Designing a nanobody against a RelE/ParE family toxin

The target is a RelE/ParE family toxin from a type II toxin-antitoxin system of Asticcacaulis. The site is a mostly helical surface bordered by a strand, where hydrophobic side chains lie beside charged ones.

Target sequence: MKVILSPRALSDLMDIAGYIAADNPRRAVSFTDEIEVRCRKLGDMPSAGLLFDEEAGVRRVTHARYNIYYRINTDHVRILRILHGARQVGEDDI

Starting nanobody sequence: QVQLVESGGGLVQAGGSLRLSCAASGSIDGITVSGWYRQAPGKQRELVAAISRGGLTAYADSVKGRFTLSRDNAKNTVYLQMNSLKPEDTAVYYCNVPHGRDYWGQGTQVTVSS

Predicted starting complex, target first:
Amino acid sequence: MKVILSPRALSDLMDIAGYIAADNPRRAVSFTDEIEVRCRKLGDMPSAGLLFDEEAGVRRVTHARYNIYYRINTDHVRILRILHGARQVGEDDI
Amino acid sequence: QVQLVESGGGLVQAGGSLRLSCAASGSIDGITVSGWYRQAPGKQRELVAAISRGGLTAYADSVKGRFTLSRDNAKNTVYLQMNSLKPEDTAVYYCNVPHGRDYWGQGTQVTVSS
Repeated sequence: MKVILSPRALSDLMDIAGYIAADNPRRAVSFTDEIEVRCRKLGDMPSAGLLFDEEAGVRRVTHARYNIYYRINTDHVRILRILHGARQVGEDDI
Repeated sequence: QVQLVESGGGLVQAGGSLRLSCAASGSIDGITVSGWYRQAPGKQRELVAAISRGGLTAYADSVKGRFTLSRDNAKNTVYLQMNSLKPEDTAVYYCNVPHGRDYWGQGTQVTVSS
């Protein structure tokens, strides 16, 4: 199944990369690659994540300390947000 | 230290095409995620398109189907192919690479006449 990032999720990824790169530029590259790999794996196993918002069909998986929020559409997985796990996230934040 | 050079802007008739380039140089261990932003006079800078290191892309709704982002990791260069240009696309286009400090180029003017 094809994986598509929303503009908001890519902006989240840019923010994460910038945050890590302030202290560790090499880790910023490796970590954002890990997140991308995890996102692509959802194309193979879309139902792997826990339901976060049943009415909106939003699911969540975790990589390290970040949560990846996504939805399963007919022909693709759409990545909605990528947020730090310590952040309080309501359904309106997605 | 990172330097960004945008190029490829110009004046074009509606329906025309331009290809923007963003070349990064300096002490960078590869570009993680990069994006193109644009700012029209009197408006806030907005995300146009972004591409991850592995090639995942996202586009603003206003440019989907008309703009295509690509990257050449060996050259540390990101390209924005802009087709079917509209007067509403008139703006200064900036590339951005997150690297501890937000690095922005000088921008390249795109003007689309009707």

Residues are numbered sequentially along each chain, without an antibody scheme. Structures and outcomes alike are computed rather than measured, and each change in binding reflects how a predictive model rates the interface.

At the start, the binder's CDR2 lies against target Leu5, Leu10, Glu36 and Arg40, while CDR1 and CDR3 both reach target Met14. Each variant is built on the best design so far, the incumbent, and compared with it.

What happens with tryptophan in place of the binder's Thr32 and leucine in place of its Tyr59? The CDR1 threonine rests on target Val29, and the CDR2 tyrosine grazes target Pro7.

Result: The modelled interface is about as good as before, so the starting design stays. Trp32 reaches target Leu13, Met14, Ala17 and Thr32, and binder Thr57 gains a backbone hydrogen bond to target Leu5. Losses elsewhere, including binder Val33's contact with target Leu13, may offset these gains.

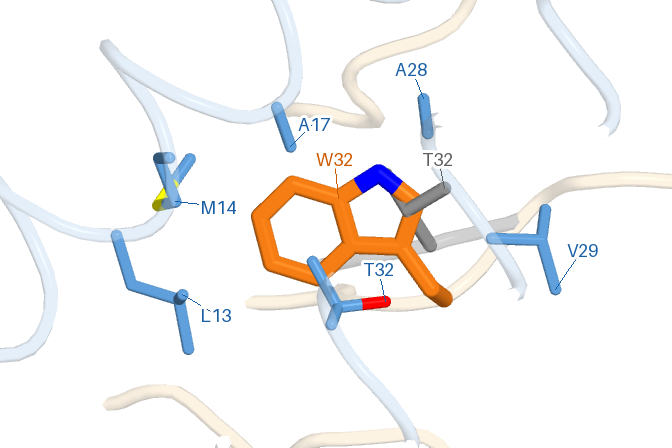
Tryptophan in place of binder Thr32 near target Leu13, Met14, Ala17 and Val29, with the old side chain gray, the new one orange and target residues blue. Here and below, any dashes link polar atoms that lie close in one sampled model; the text follows the consensus of the predictions, so the two can differ.

What does leucine in place of Pro98 do? This CDR3 proline lies against target Met14.

Result: The modelled interface improves greatly, and this variant becomes the incumbent. Leu98 still touches Met14, while binder Thr32, Leu47 and Leu56 gain contacts with target Thr32, Leu10 and Val3, respectively. Removing the rigid proline may let the binder settle better across the site while keeping a hydrophobic group on the methionine.

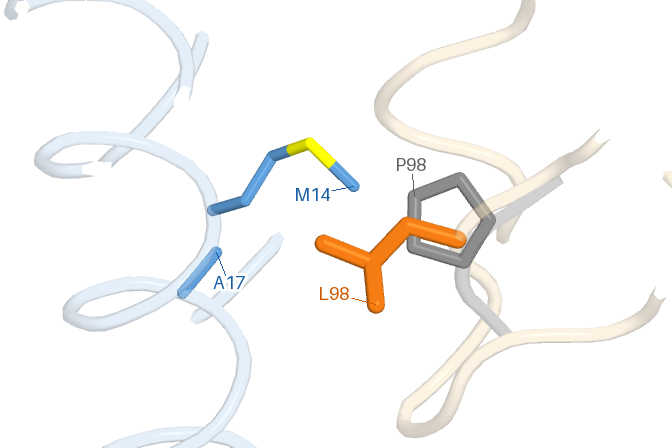
Leucine in place of Pro98 near target Met14 and Ala17, with the old binder laid onto the new pose.

How does valine in place of Leu56 fare? The CDR2 leucine nestles among target Val3, Leu5, Glu36, Cys39 and Arg40.

Result: The mutation is predicted to diminish binding sharply and is dropped. The binder cannot be placed reliably, so its new contacts are unknown. Valine is shorter and branches nearer the backbone, so it probably fails to fill this hollow between strand and helix.

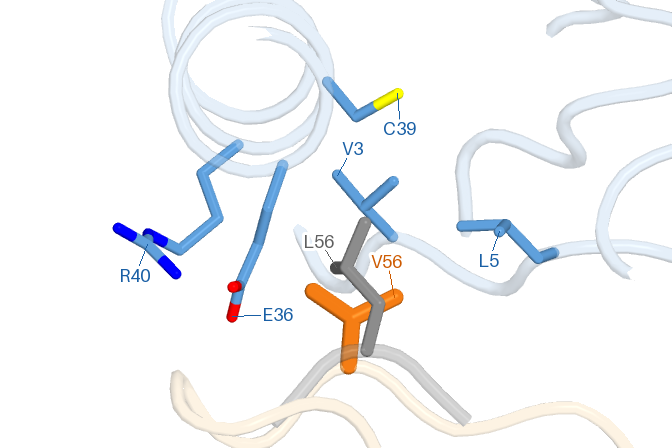
Valine in place of Leu56, with target Val3, Leu5, Glu36, Cys39 and Arg40.

What about glutamate in place of Asp102, a CDR3 residue that only brushes target Met14?

Result: The modelled interaction gets stronger, and Glu102 joins Leu98 in the incumbent. The glutamate rests against Met14. Since the charge is the same, its extra methylene may help through added reach, though that contact need not be the whole explanation.

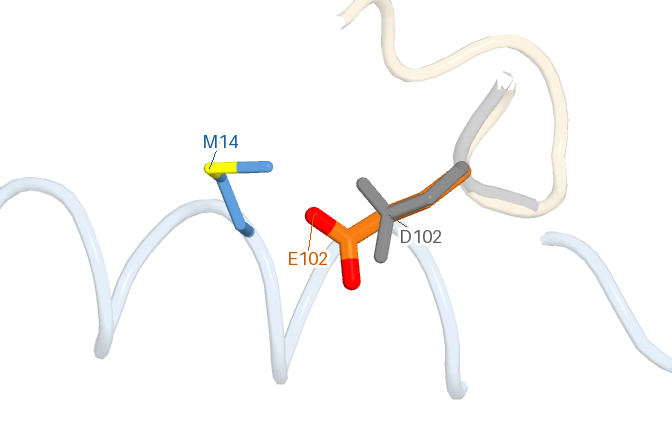
Glutamate in place of Asp102 beside target Met14.

How does the site respond to phenylalanine in place of Leu56? The leucine touches Val3 and Leu5 on the target's strand and Glu36, Cys39 and Arg40 on its helix.

Result: The modelled interface deteriorates severely, and leucine stays. Phe56 touches the same residues, but binder Thr57 loses its backbone hydrogen bond to target Leu5, and binder Ala58 and Leu47 come away from target Leu5 and Leu10, respectively. The bulky ring seems to lever CDR2 off the strand.

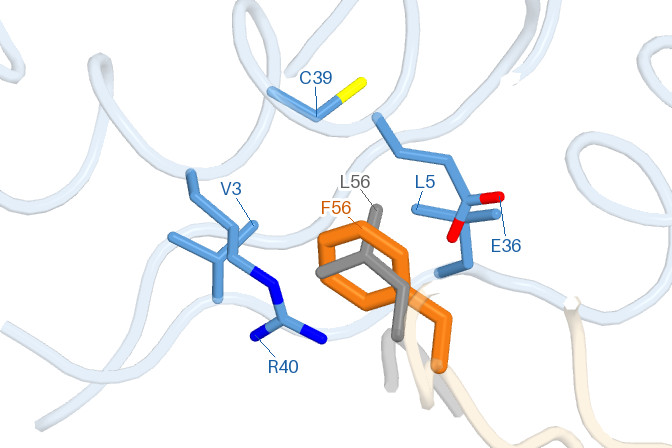
Phenylalanine in place of Leu56 among target Val3, Leu5, Glu36, Cys39 and Arg40.

What follows from leucine in place of Ala58? This CDR2 alanine sits against target Leu5 and Leu10.

Result: The mutation is predicted to be very harmful and is discarded. Leu58 adds a contact with target Pro7, but binder Val33, Ala50 and Arg53 lose their packing against target Met14, Leu10 and Val29, respectively. A larger side chain here probably holds the surfaces apart.

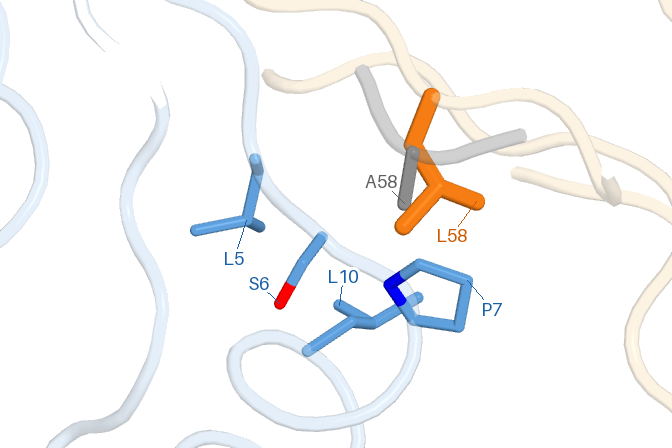
Leucine in place of Ala58, with target Leu5, Ser6, Pro7 and Leu10.

Does aspartate in place of Asn96 change anything? The asparagine, in CDR3, makes only glancing contact with target Met14.

Result: The modelled interaction gets weaker, so Asn96 remains. Aspartate touches Met14 just as lightly, and the contacts do not explain the difference. One possibility is the cost of putting a charge near a hydrophobic surface.

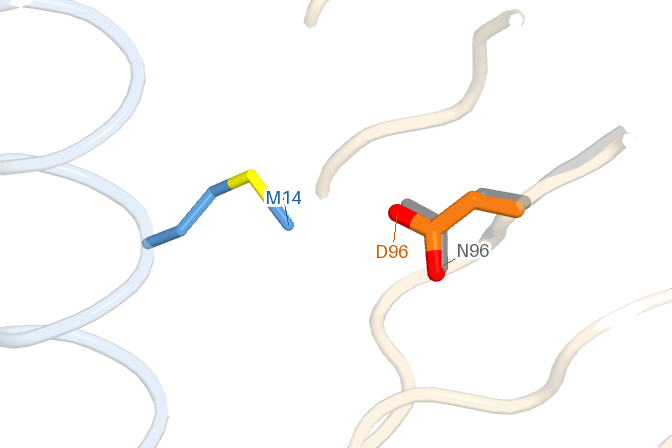
Aspartate in place of Asn96 near target Met14.

What is the effect of isoleucine in place of Val33, which reaches from CDR1 to target Leu10 and Met14?

Result: The swap is predicted to be harmless but no real help, and the incumbent stands. Ile33 keeps both contacts and adds target Leu13, suggesting there is room for an extra carbon but little need for it.

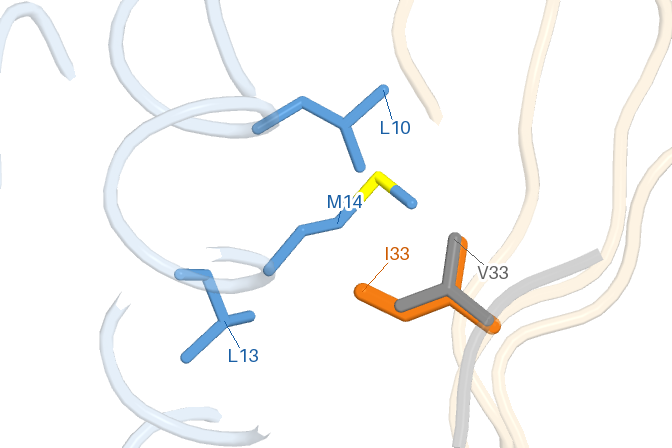
Isoleucine in place of Val33, with target Leu10, Leu13 and Met14.

What if CDR2 carries both tryptophan in place of Gly54 and glutamate in place of Leu56? The glycine's backbone hydrogen bonds to target Glu36 and Arg40, and the leucine fills the hollow beside target Val3, Leu5 and Cys39.

Result: Predicted binding falls steeply, and neither mutation is kept. No trustworthy arrangement of the complex emerges. Burying a carboxylate in a largely hydrophobic hollow near target Glu36 is a plausible cause, but its effect cannot be separated from the tryptophan's.

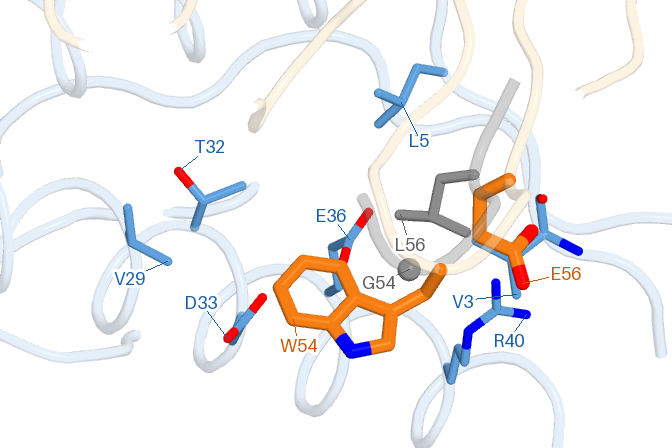
Tryptophan in place of Gly54 and glutamate in place of Leu56, laid onto the earlier design's pose near target Val3, Leu5, Asp33, Glu36 and Arg40.

What comes of pairing isoleucine in place of binder Thr32 with arginine in place of Gly54? The threonine touches target Val29 and Thr32, while the glycine bonds through its backbone to target Glu36 and Arg40.

Result: Together they are predicted to boost binding, and both enter the incumbent. Ile32 keeps the threonine's contacts and adds target Ala17 and Ala28, a nonpolar patch that should suit it. Arg54 preserves the backbone bonds and lies along target Asp33, Glu36 and Val37, where its charge may complement the acids. Either mutation, or both, could be responsible.

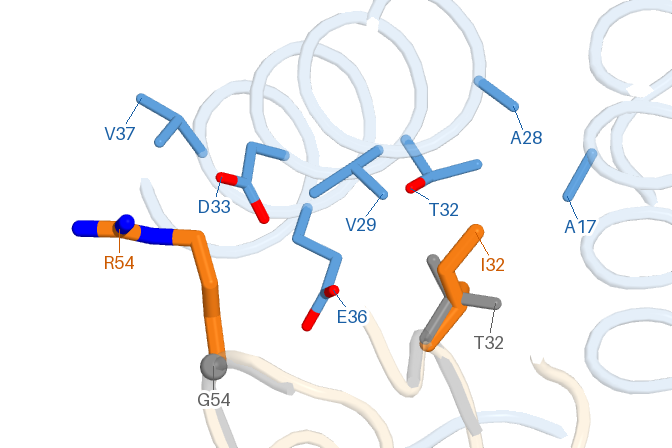
Isoleucine in place of binder Thr32 and arginine in place of Gly54, with target Ala17, Ala28, Val29, Asp33, Glu36 and Val37.

How does proline in place of Arg53 play out? This CDR2 arginine leans on target Val29 and forms a salt bridge with target Asp33.

Result: The modelled interface deteriorates, and Arg53 is retained. Pro53 merely skims target Glu36, and binder Val33 loses target Met14. A new backbone hydrogen bond from binder Gly55 to target Glu36 apparently cannot make up for the missing salt bridge and packing.

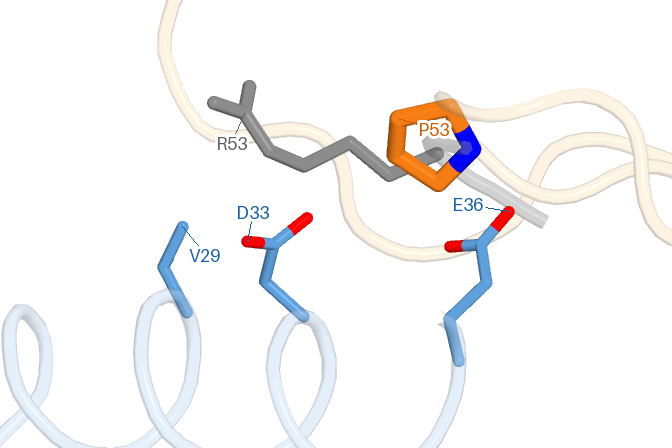
Proline in place of Arg53, with target Val29, Asp33 and Glu36.

What happens with serine in place of Arg54? Besides its backbone bonds, the arginine contacts target Asp33, Glu36 and Val37.

Result: The modelled interaction holds roughly steady, and the incumbent is unchanged. Ser54 keeps the backbone bonds, still touches target Glu36 and adds hydrogen bonds to target Glu36 and Arg40. A positive charge therefore seems dispensable here.

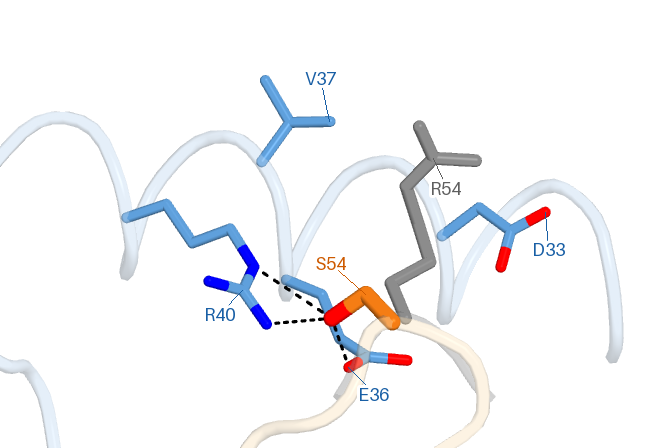
Serine in place of Arg54 beside target Asp33, Glu36, Val37 and Arg40.

What does glutamate in place of Ala50 do? The alanine, in CDR2, rests on target Leu10.

Result: It is predicted to diminish binding greatly and is not adopted. Glu50 still touches Leu10, while binder Ile32 loses target Ala17. A larger, charged group is probably hard to accommodate against the leucine, which offers it no polar partner.

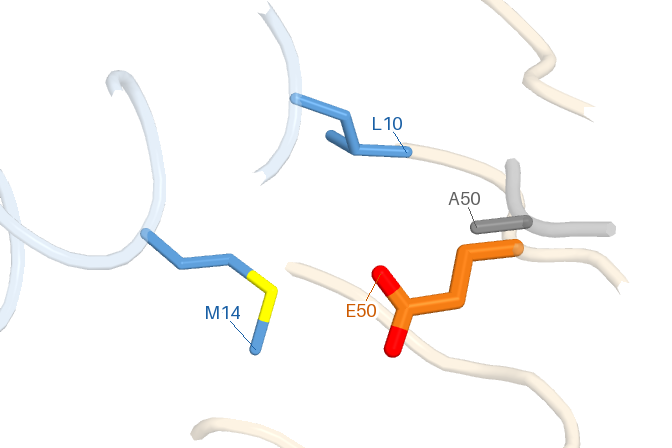
Glutamate in place of Ala50, with target Leu10 and Met14.

And glycine in place of Asn96, the CDR3 residue that grazes target Met14?

Result: Predicted binding is about the same, and the asparagine stays. Gly96 has no consistent contact with the target, so the side chain appears to contribute little. Binder Glu102 also loses its packing against Met14, a caution against giving that contact much weight.

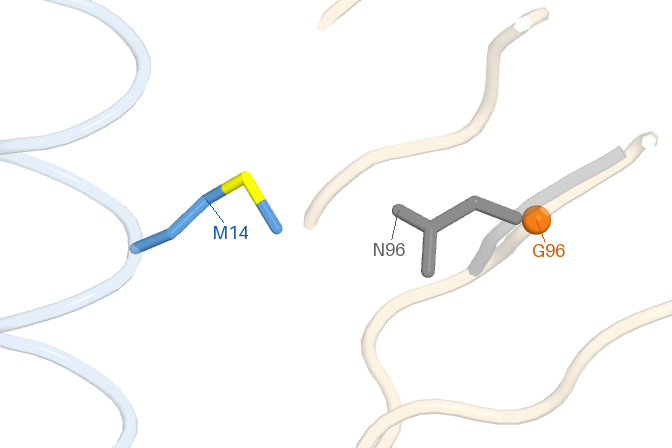
Glycine in place of Asn96 near target Met14.

How does glutamine in place of Arg54 compare? The arginine runs along the target helix at Asp33, Glu36 and Val37.

Result: The modelled interface is essentially as good as before, so Arg54 remains. Gln54 hydrogen bonds to target Asp33, touches both acids and keeps the backbone bonds to target Glu36 and Arg40. Those bonds, shared with serine and arginine, may explain the tolerance.

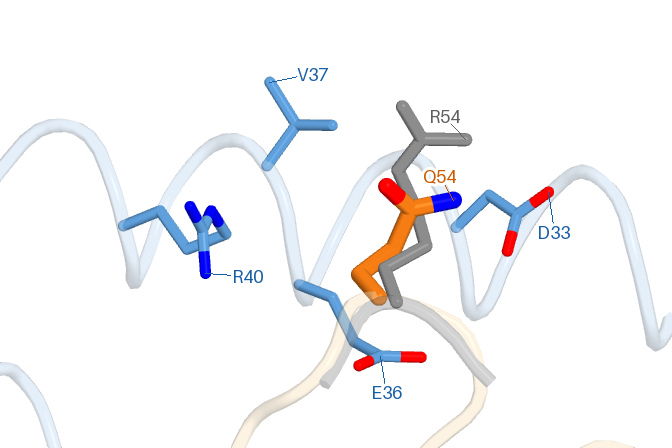
Glutamine in place of Arg54, with target Asp33, Glu36, Val37 and Arg40.

What about phenylalanine in place of Leu98, which sits against target Met14 from CDR3?

Result: This mutation is predicted to be harmless, without displacing the incumbent. The ring covers target Met14, Ala17 and Gly18, while binder Ile32 loses Ala17. Either hydrophobic residue seems to serve, with one contact perhaps traded for another.

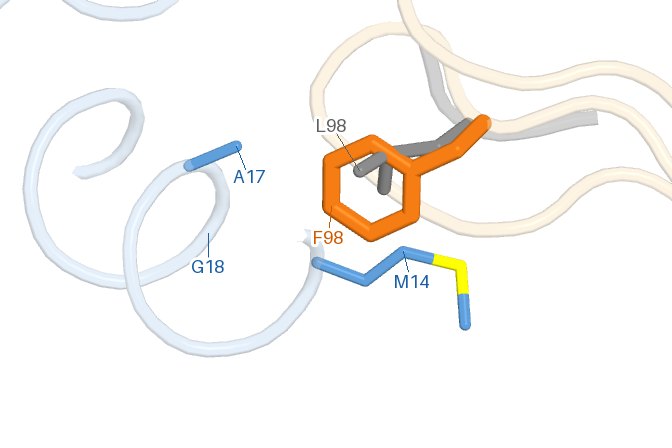
Phenylalanine in place of Leu98 beside target Met14, Ala17 and Gly18.

What follows from arginine in place of Ala50, whose methyl group meets target Leu10?

Result: The modelled interaction gets much weaker, and alanine stays. Arg50 reaches target Leu10 and Met14, but the binder's framework Leu47 loses its contact with Leu10. Both charges fare badly here, which points to a tight, nonpolar space, though the effects of size and charge are not separated.

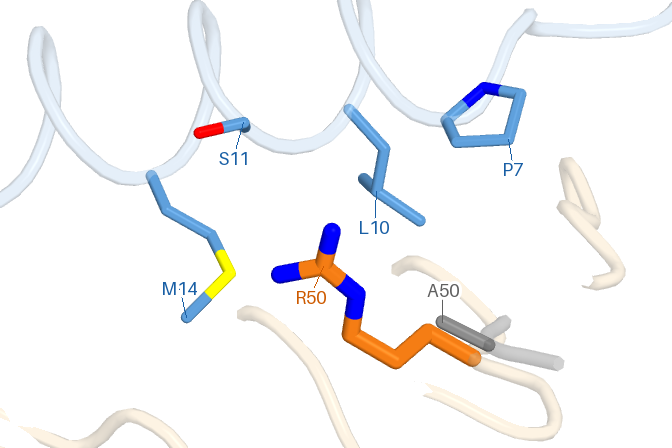
Arginine in place of Ala50, with target Pro7, Leu10, Ser11 and Met14.

What is the effect of serine in place of Gly100? This CDR3 glycine just brushes target Ala21.

Result: Predicted binding hardly moves, and glycine is kept. Ser100 makes the same faint contact, probably because it lies at the rim of the interface.

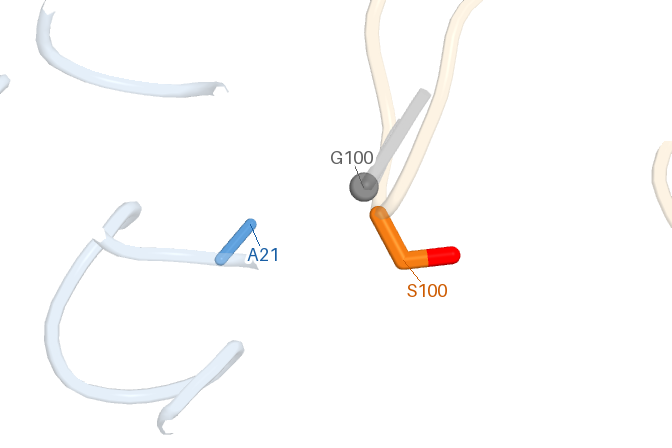
Serine in place of Gly100 near target Ala21.

The best design overall carries Ile32, Arg54, Leu98 and Glu102. Its modelled interface is far better than the starting one and is predicted with confidence.

Final sequence: QVQLVESGGGLVQAGGSLRLSCAASGSIDGIIVSGWYRQAPGKQRELVAAISRRGLTAYADSVKGRFTLSRDNAKNTVYLQMNSLKPEDTAVYYCNVLHGREYWGQGTQVTVSS

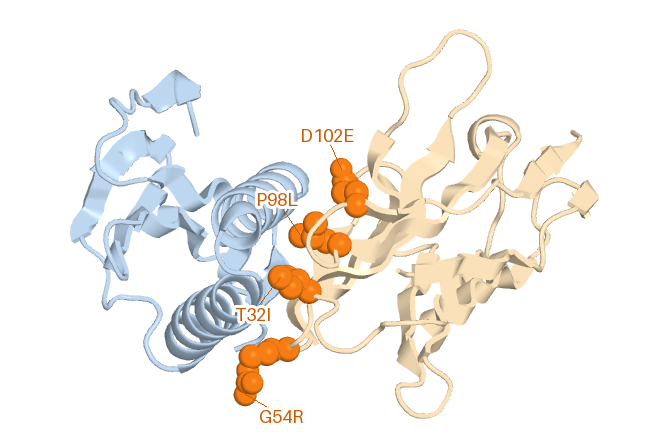
The whole final complex, with the target pale blue, the binder pale orange and the side chains that differ from the start as orange spheres.

Against this target, the predictions favor a closely fitted CDR2. That means leucine at binder position 56 against target Val3 and Leu5, small alanines at 50 and 58 against target Leu10, and the backbone of binder Thr57 paired with target Leu5. On the polar side, they favor binder Arg53 bridging to target Asp33, and backbone bonds from position 54 to target Glu36 and Arg40, for which arginine, serine and glutamine serve about equally.

Around target Met14, Ala17 and Val29, the predictions favor hydrophobic binder residues: leucine or phenylalanine at 98, valine or isoleucine at 33, and possibly isoleucine at 32, whose gain is seen only together with a change at 54. Glutamate is preferred to aspartate at 102. They disfavor shrinking or enlarging Leu56, bulk at 58, large charged residues at 50, aspartate at 96, and proline at 53 or 98. Extra contacts bring no predicted benefit when they unseat the close fit of CDR2.